Student: How can a binder cover exposed, oily side chains while satisfying the charges and backbone groups beside them? That is the problem at this site on PTS mannose/fructose/sorbose transporter subunit IIB from Holdemania.

The target is: MIKLIRSDDRLIHGQCVTQIVKLYAIQHILVIDDFTATNPFLKRIFEKAVPSNITAEALTFDQAISAARKAVDNEVSTLILMKTPLVMQRLLEAVEDLPKDLNIASLAAGQDRTAVTKYAYLTPQEISAVKQMSEDGVHIWFRLIPTSPCTEWDSIKMNY

The starting 63-residue minibinder is: MYLSKKEQKEIKKLLIKLAKEYVKEGGKSEKTFEKIKKAIKKIIFKSEGPGFYELYQILIKYL

Folding the sequences together gives this model.
Amino acid sequence: MIKLIRSDDRLIHGQCVTQIVKLYAIQHILVIDDFTATNPFLKRIFEKAVPSNITAEALTFDQAISAARKAVDNEVSTLILMKTPLVMQRLLEAVEDLPKDLNIASLAAGQDRTAVTKYAYLTPQEISAVKQMSEDGVHIWFRLIPTSPCTEWDSIKMNY
Amino acid sequence: MYLSKKEQKEIKKLLIKLAKEYVKEGGKSEKTFEKIKKAIKKIIFKSEGPGFYELYQILIKYL
Repeated sequence: MIKLIRSDDRLIHGQCVTQIVKLYAIQHILVIDDFTATNPFLKRIFEKAVPSNITAEALTFDQAISAARKAVDNEVSTLILMKTPLVMQRLLEAVEDLPKDLNIASLAAGQDRTAVTKYAYLTPQEISAVKQMSEDGVHIWFRLIPTSPCTEWDSIKMNY
Repeated sequence: MYLSKKEQKEIKKLLIKLAKEYVKEGGKSEKTFEKIKKAIKKIIFKSEGPGFYELYQILIKYL
């Protein structure tokens, strides 16, 4: 069962992961990131460095399609992580029964990015993807960690 | 308890040293891999600093 789908440009960091694992009773983490998945050393570090009571996989997007389909139907409480909302849009197109719910956390400031929250700076392409997913019935909400304030996309979408 | 910024810098320097050792050993040393893994876990889970991706970007320059 997929318990949370989260976009975070840092993927796994500090207390965010620990709090999320505890809050959602996560047993398995799927990271969708081609860079991590295709580098054997980075993949191994990621999969071995998670807390000892959980398991993890770093997958390419193509590998993630079948893994996400299995996670929809199995009894393993699964967290899906990605670096950008663009990956969620692609995943929704490929996985029919994927939960229509996306947490957006950190997206670092940079050139050609708009501050949607204090820690989520989106490109025009990412904003377009979020708008389209929301129009397609995806619940999109911004929260950095479980103890942070939550900003609903529906509450701010008029500004974009 | 969380690591200080000074301690974080020291562990990052250790990571670079370990990455160079790992390459020098042919990229197969389990002992060196375990040291790298332990250092990464320490920064990730005992600080408010970088995540896995940022540490990986530092390390790939040497791997």

Tutor: All structures and binding changes here come from computer predictions, not laboratory measurements. Each trial mutates the incumbent, the best binder so far, and is compared with it.

Student: Take tyrosine in place of Phe45 and tryptophan in place of Phe52. Phe45 touches target Pro51; Phe52 meets target Ile12, Ile45, Phe46 and Ala49.

Tutor: Predicted binding is stronger, and both mutations stay. Tyr45, in the second helix, hydrogen-bonds to target Ala49's backbone. Trp52, in the third, nestles among target Leu11, Leu42, Ile45 and Phe46, hydrogen-bonds to Thr36, and pairs its backbone with Arg10 as well as Ile12. Rings that also offer hydrogen bonds probably suit this mixed surface.

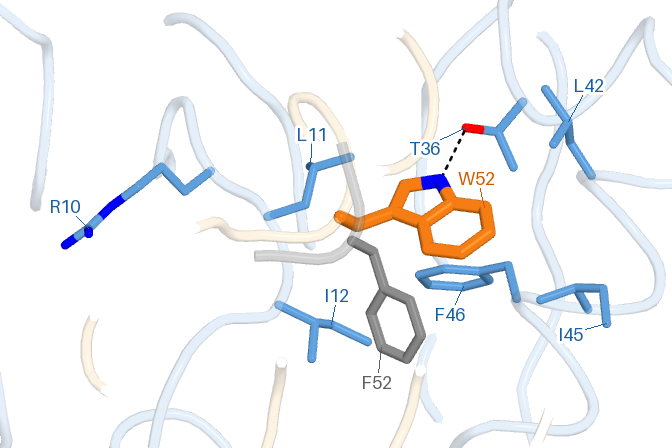
Tryptophan (orange) in place of Phe52 (gray), with target residues including Thr36 and Phe46 in blue. Each close-up shows one of several predicted models, with close polar atoms joined by dashes; the description keeps to bonds found in a majority of the models.

Student: What about isoleucine in place of Tyr2, beside target Gln15, and leucine in place of Phe33, against target Phe41, Arg44, Ile45 and Lys48?

Tutor: Predicted binding is much weaker. No reliable bound arrangement emerges, so contacts cannot explain why.

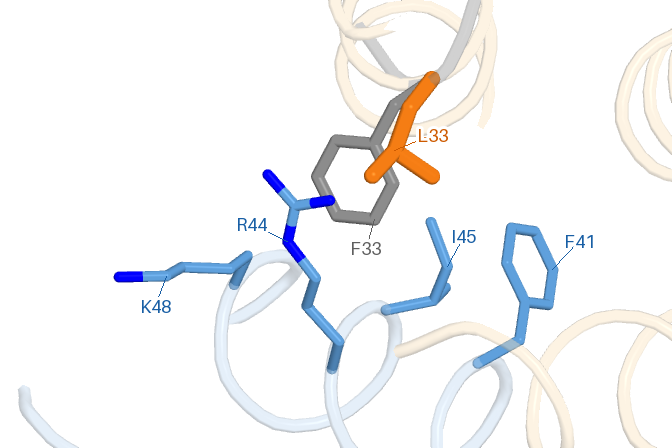
Leucine in place of Phe33, overlaid on the earlier pose, with target Phe41, Arg44, Ile45 and Lys48.

Student: And leucine in place of Phe33 with arginine in place of Lys41, which touches target Ala49?

Tutor: This is predicted to be severely damaging, again leaving the binder's placement uncertain. Suspicion falls on the shared loss of Phe33's broad ring, though neither trial isolates it.

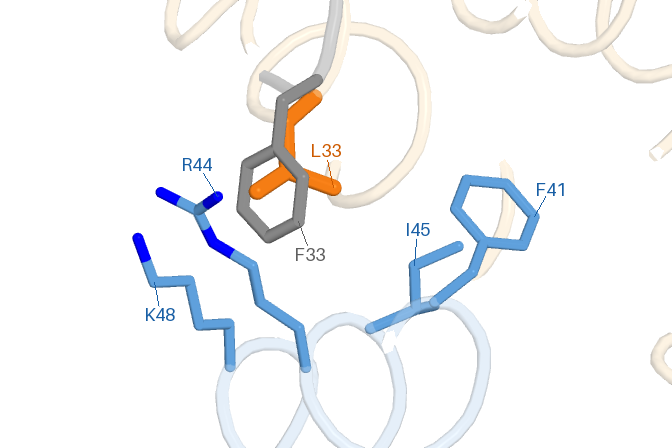
Leucine in place of Phe33, with target Phe41, Arg44, Ile45 and Lys48.

Student: Consider leucine in place of Lys37, beside target Lys48, and glutamate in place of Tyr56, against target Phe35 and Leu42.

Tutor: The pair is predicted to be advantageous and is kept. Leu37 covers target Ile45, Lys48 and Ala49. Glu56 forms a salt bridge with target Lys83 and a hydrogen bond with Thr36. These gains plausibly outweigh repulsion from nearby target Asp33.

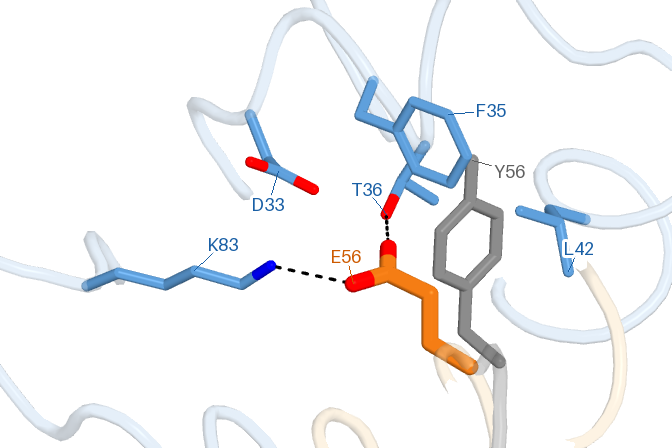
Glutamate in place of Tyr56, with target Asp33, Thr36 and Lys83.

Student: How about asparagine in place of Tyr53, which grazes target Asp9, Arg10 and Lys83, and methionine in place of Leu63, on target Phe41?

Tutor: Predicted binding is stronger, making this the incumbent. Asn53 hydrogen-bonds to target Lys83, while the terminal Met63 keeps the contact with target Phe41. A small polar group may suit that charged corner, but either mutation could be responsible.

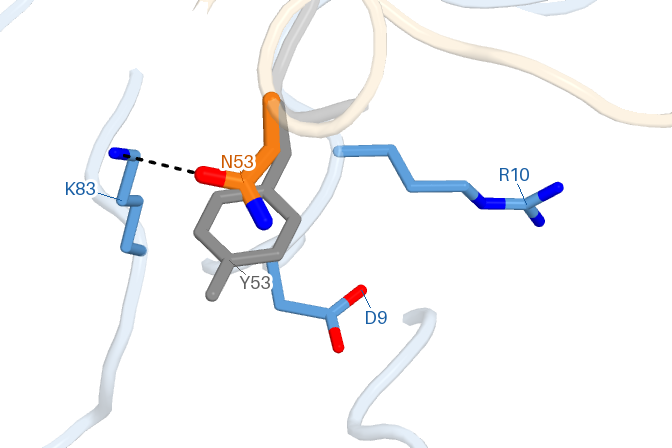
Asparagine in place of Tyr53, with target Asp9, Arg10 and Lys83.

Student: Suppose we have leucine in place of that Asn53, plus valine in place of Ile44, which touches target His13 and bonds backbone to backbone with Gly14.

Tutor: Predicted binding is weaker. Val44 keeps the backbone bond but loses target His13, and Leu53 cannot hydrogen-bond through its side chain. Binder Gly49 also loses its bond to target Arg10. Each loss may contribute.

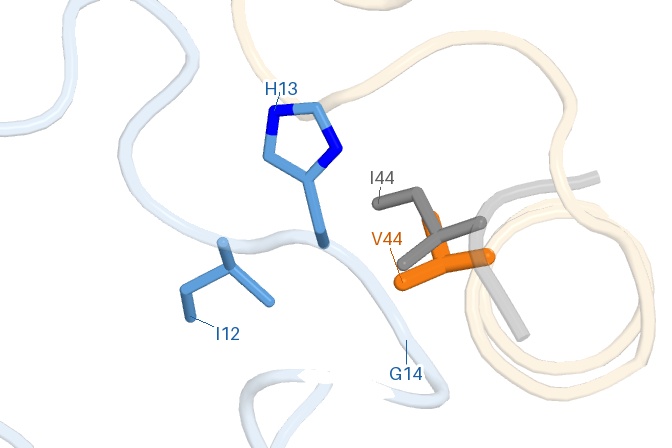
Valine in place of Ile44, with target Ile12, His13 and Gly14.

Student: What of tryptophan in place of Ile36, on target Phe41, and methionine in place of Ile60, on target Phe35 and Leu42?

Tutor: They are predicted to be very damaging. Met60 keeps its partners, but Trp36 shifts to target Ile45, and contacts with target His13 and Lys83 are lost elsewhere. The extra bulk may unseat the helices.

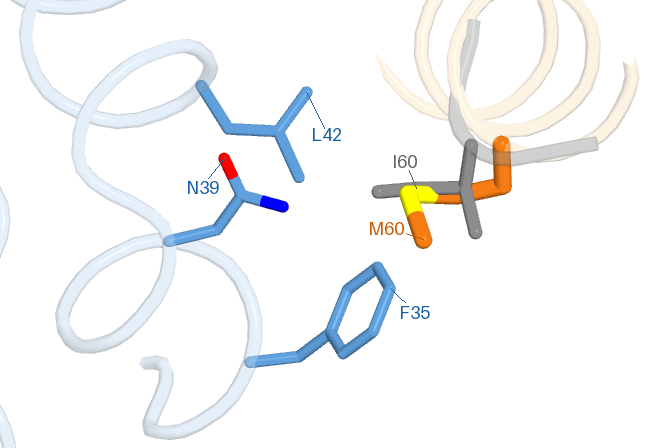
Methionine in place of Ile60, with target Phe35, Asn39 and Leu42.

Student: Take valine in place of Leu37, on target Ile45, Lys48 and Ala49, and phenylalanine in place of Gly51, a loop residue skimming target Arg10, Ile12 and His13.

Tutor: Predicted binding is far weaker. Val37 reaches only target Lys48, Phe51 finds no lasting partner, and binder Gly49 and Trp52 lose their backbone bonds. The loop may need glycine's compactness or flexibility.

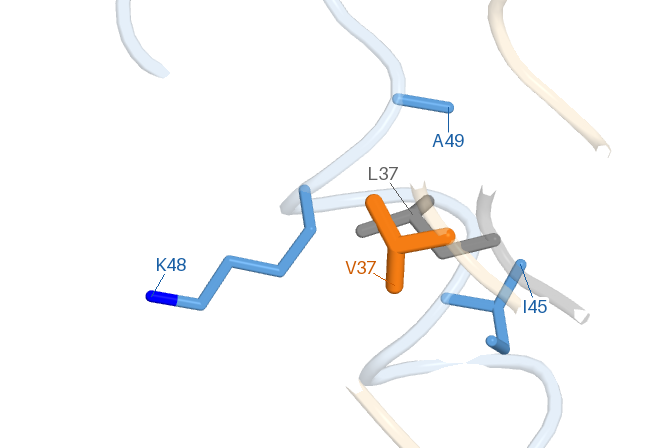
Valine in place of Leu37, with target Ile45, Lys48 and Ala49.

Student: And methionine in place of that same Leu37, with leucine in place of Tyr22, which reaches target Phe41 from the first helix?

Tutor: Together they are predicted to be strongly damaging. Both keep their partners, yet binder Phe33 and Ile36 leave target Phe41, suggesting an unfavorable rearrangement around that ring.

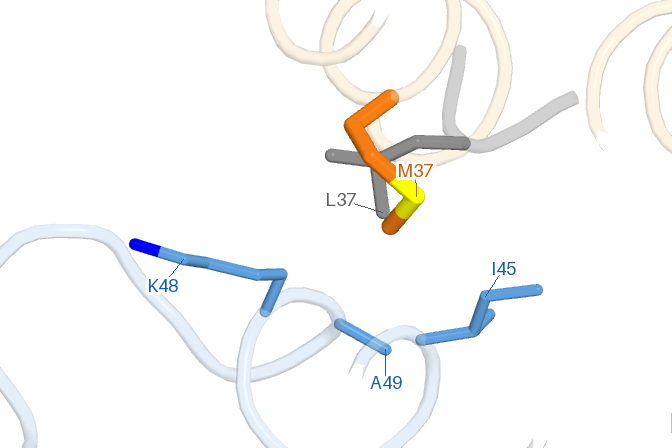
Methionine in place of Leu37, with target Ile45, Lys48 and Ala49.

Student: What about arginine in place of Tyr2, now just brushing target Gln15, and valine in place of Ile44, at target His13 and Gly14?

Tutor: Predicted binding is weaker. Arg2 remains peripheral, Val44 again loses target His13, and binder Gly49 switches its bond from target Arg10 to His13. Valine's shorter reach may be the cost.

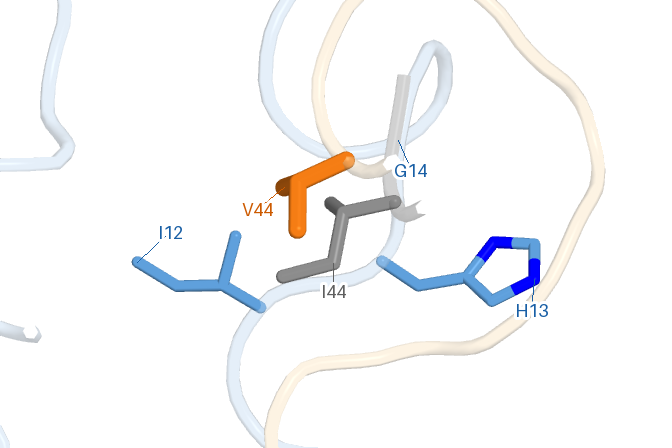
Valine in place of Ile44, with target Ile12, His13 and Gly14.

Student: And lysine in place of that Ile44, with leucine in place of Ile60, on target Phe35 and Leu42?

Tutor: Here predicted binding is much weaker. Lys44 holds no stable contact, even through its backbone, and Leu60 loses target Leu42. A flexible, charged side chain probably substitutes poorly for isoleucine's packing.

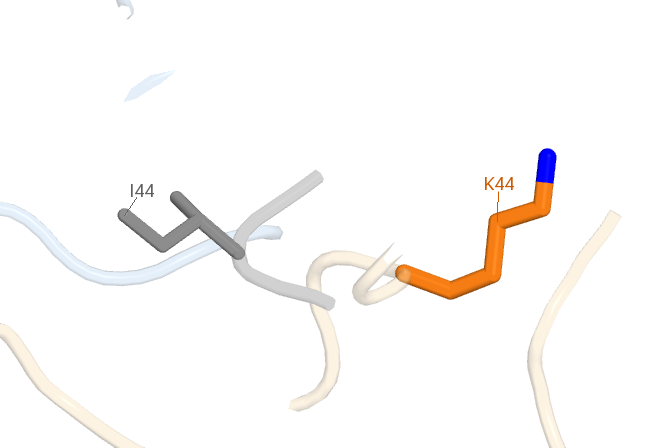
Lysine in place of Ile44, with the old binder overlaid on the new pose and no target residue near enough to draw.

Student: Consider isoleucine in place of Pro50, a loop residue grazing target His13, and valine in place of the same Ile60.

Tutor: This is predicted to be advantageous, and both join the incumbent. Ile50 only brushes target His13 and Gly14, and Val60 retains target Phe35 and Leu42. Binder Asn53 trades its bond to target Lys83 for packing against Arg10. These contacts do not clearly explain the gain.

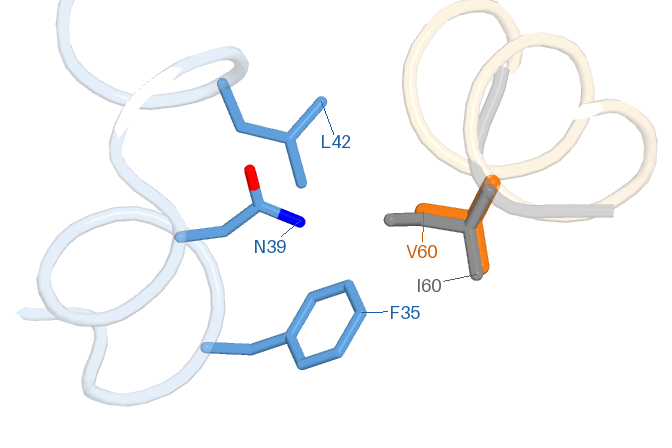
Valine in place of Ile60, with target Phe35, Asn39 and Leu42.

Student: How about aspartate in place of Glu30, salt-bridged to target Arg44, and isoleucine in place of Glu56, bonded to target Thr36 and Lys83?

Tutor: Predicted binding is weaker. Asp30 keeps its bridge, while Ile56 lies against target Phe35 and Leu42 without either polar link, which is the likelier cause.

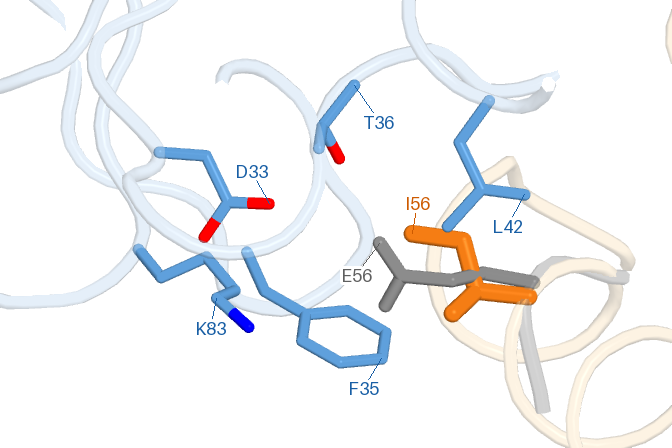
Isoleucine in place of Glu56, with target Phe35, Thr36, Leu42 and Lys83.

Student: Take alanine in place of Gly49, whose backbone bonds to target Arg10, and tyrosine in place of Asn53, against target Asp9 and Arg10.

Tutor: The combination is predicted to be damaging. Ala49 loses its bond, although Tyr53 gains a backbone bond to target Arg10. The added methyl may distort the loop.

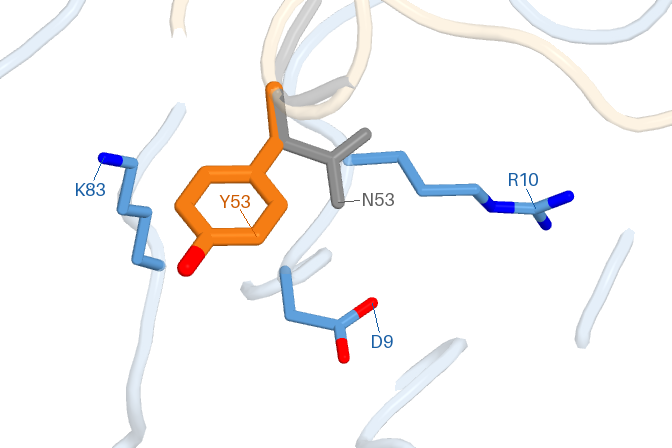
Tyrosine in place of Asn53, with target Asp9, Arg10 and Lys83.

Student: What of glutamate in place of Tyr22, on target Phe41, and valine in place of Ile44, now at target Ile12, His13 and Gly14?

Tutor: Predicted binding is far weaker. This time Val44 keeps its contacts. Glu22 still meets target Phe41, but binder Leu59 no longer does. Charge probably suits that oily ring poorly.

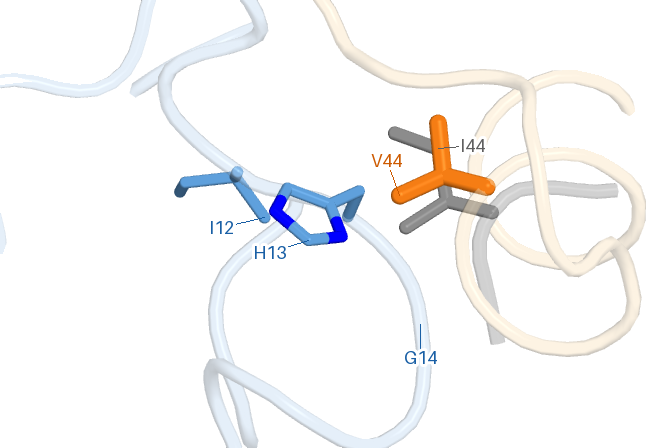
Valine in place of Ile44, with target Ile12, His13 and Gly14.

Student: And tyrosine in place of Glu30, paired with target Arg44, plus methionine in place of Tyr45, at target Gly14, Val17, Ala49 and Pro51?

Tutor: That is predicted to be severely damaging. The salt bridge disappears, and Met45 loses target Val17 and the hydrogen bond to Ala49. Removing polar anchors at both ends of the helix is a plausible reason.

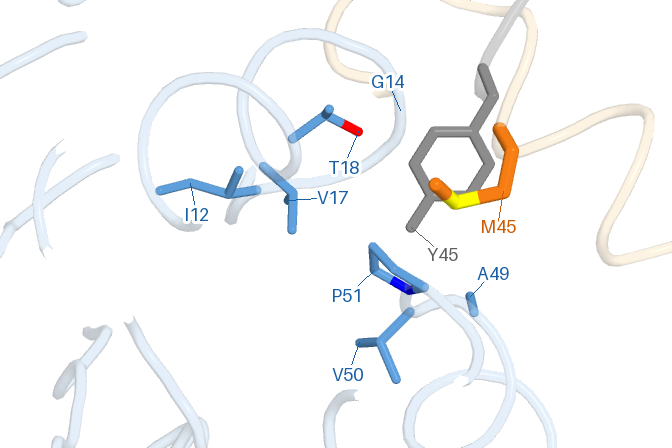
Methionine in place of Tyr45, with target Gly14, Val17, Ala49 and Pro51.

Student: What about arginine in place of that Glu30, and leucine in place of Ile36, on target Phe41?

Tutor: Predicted binding is weaker. Leu36 keeps its contact, but Arg30 has no settled partner. Losing the negative charge opposite target Arg44 probably matters.

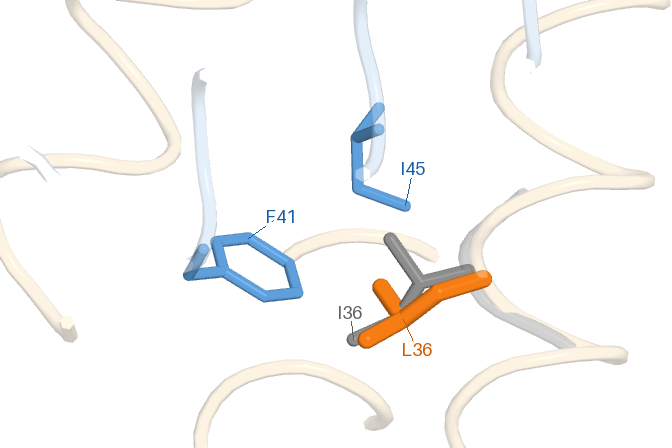
Leucine in place of Ile36, with target Phe41 and Ile45.

Student: Consider phenylalanine in place of Leu37, on target Ile45, Lys48 and Ala49, and alanine in place of Leu59, on target Phe41 and Leu42.

Tutor: Predicted binding is much weaker. Phe37 keeps its partners, Ala59 loses target Phe41, and binder Lys41, Ile44 and Asn53 shed contacts. Crowding at one position and a gap at the other may tilt the binder.

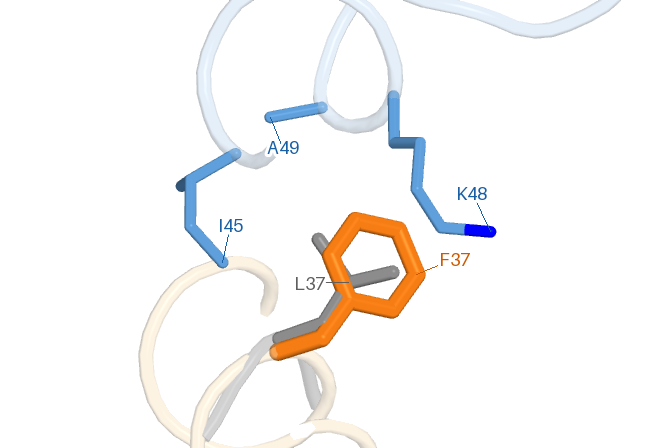
Phenylalanine in place of Leu37, with target Ile45, Lys48 and Ala49.

Student: Which design fares best overall?

Tutor: The incumbent carrying Leu37, Tyr45, Ile50, Trp52, Asn53, Glu56, Val60 and Met63. Its interface is confidently modelled, and predicted binding is far stronger than at the start.

Its sequence is: MYLSKKEQKEIKKLLIKLAKEYVKEGGKSEKTFEKILKAIKKIIYKSEGIGWNELEQILVKYM

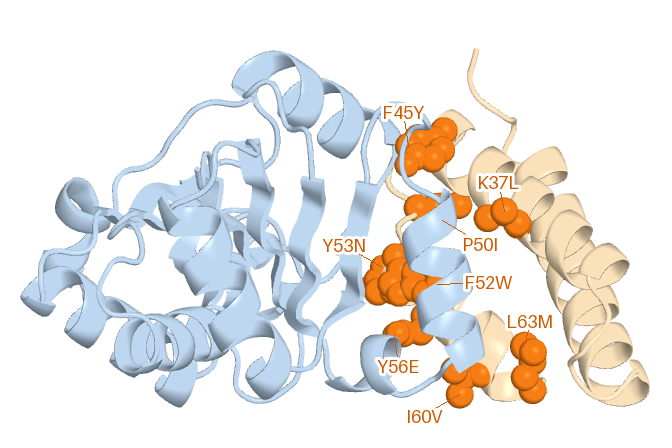
The final complex, with the target pale blue, the binder pale orange and side chains differing from the start as orange spheres.

Student: So what does this target want?

Tutor: The predictions favor hydrophobic cover over target Phe35, Phe41, Leu42, Ile45 and Phe46: aromatic rings at binder positions 22, 33 and 52, and well-fitted aliphatic side chains at 36, 37, 59 and 60. Binder Ile44 extends that cover to target Ile12 and His13.

They also favor polar anchors: acids at binder positions 30 and 56 facing target Arg44 and Lys83, hydrogen bonds from binder Tyr45 and Trp52, and a small polar residue at 53. Binder Gly49 and Gly51 appear to support the loop's backbone bonding.

They disfavor extra bulk in that loop or at 36 and 37, trimming 33, 37, 44 or 59, charges at 22 or 44, and removing the acids. Since mutations come in pairs, each preference remains an inference.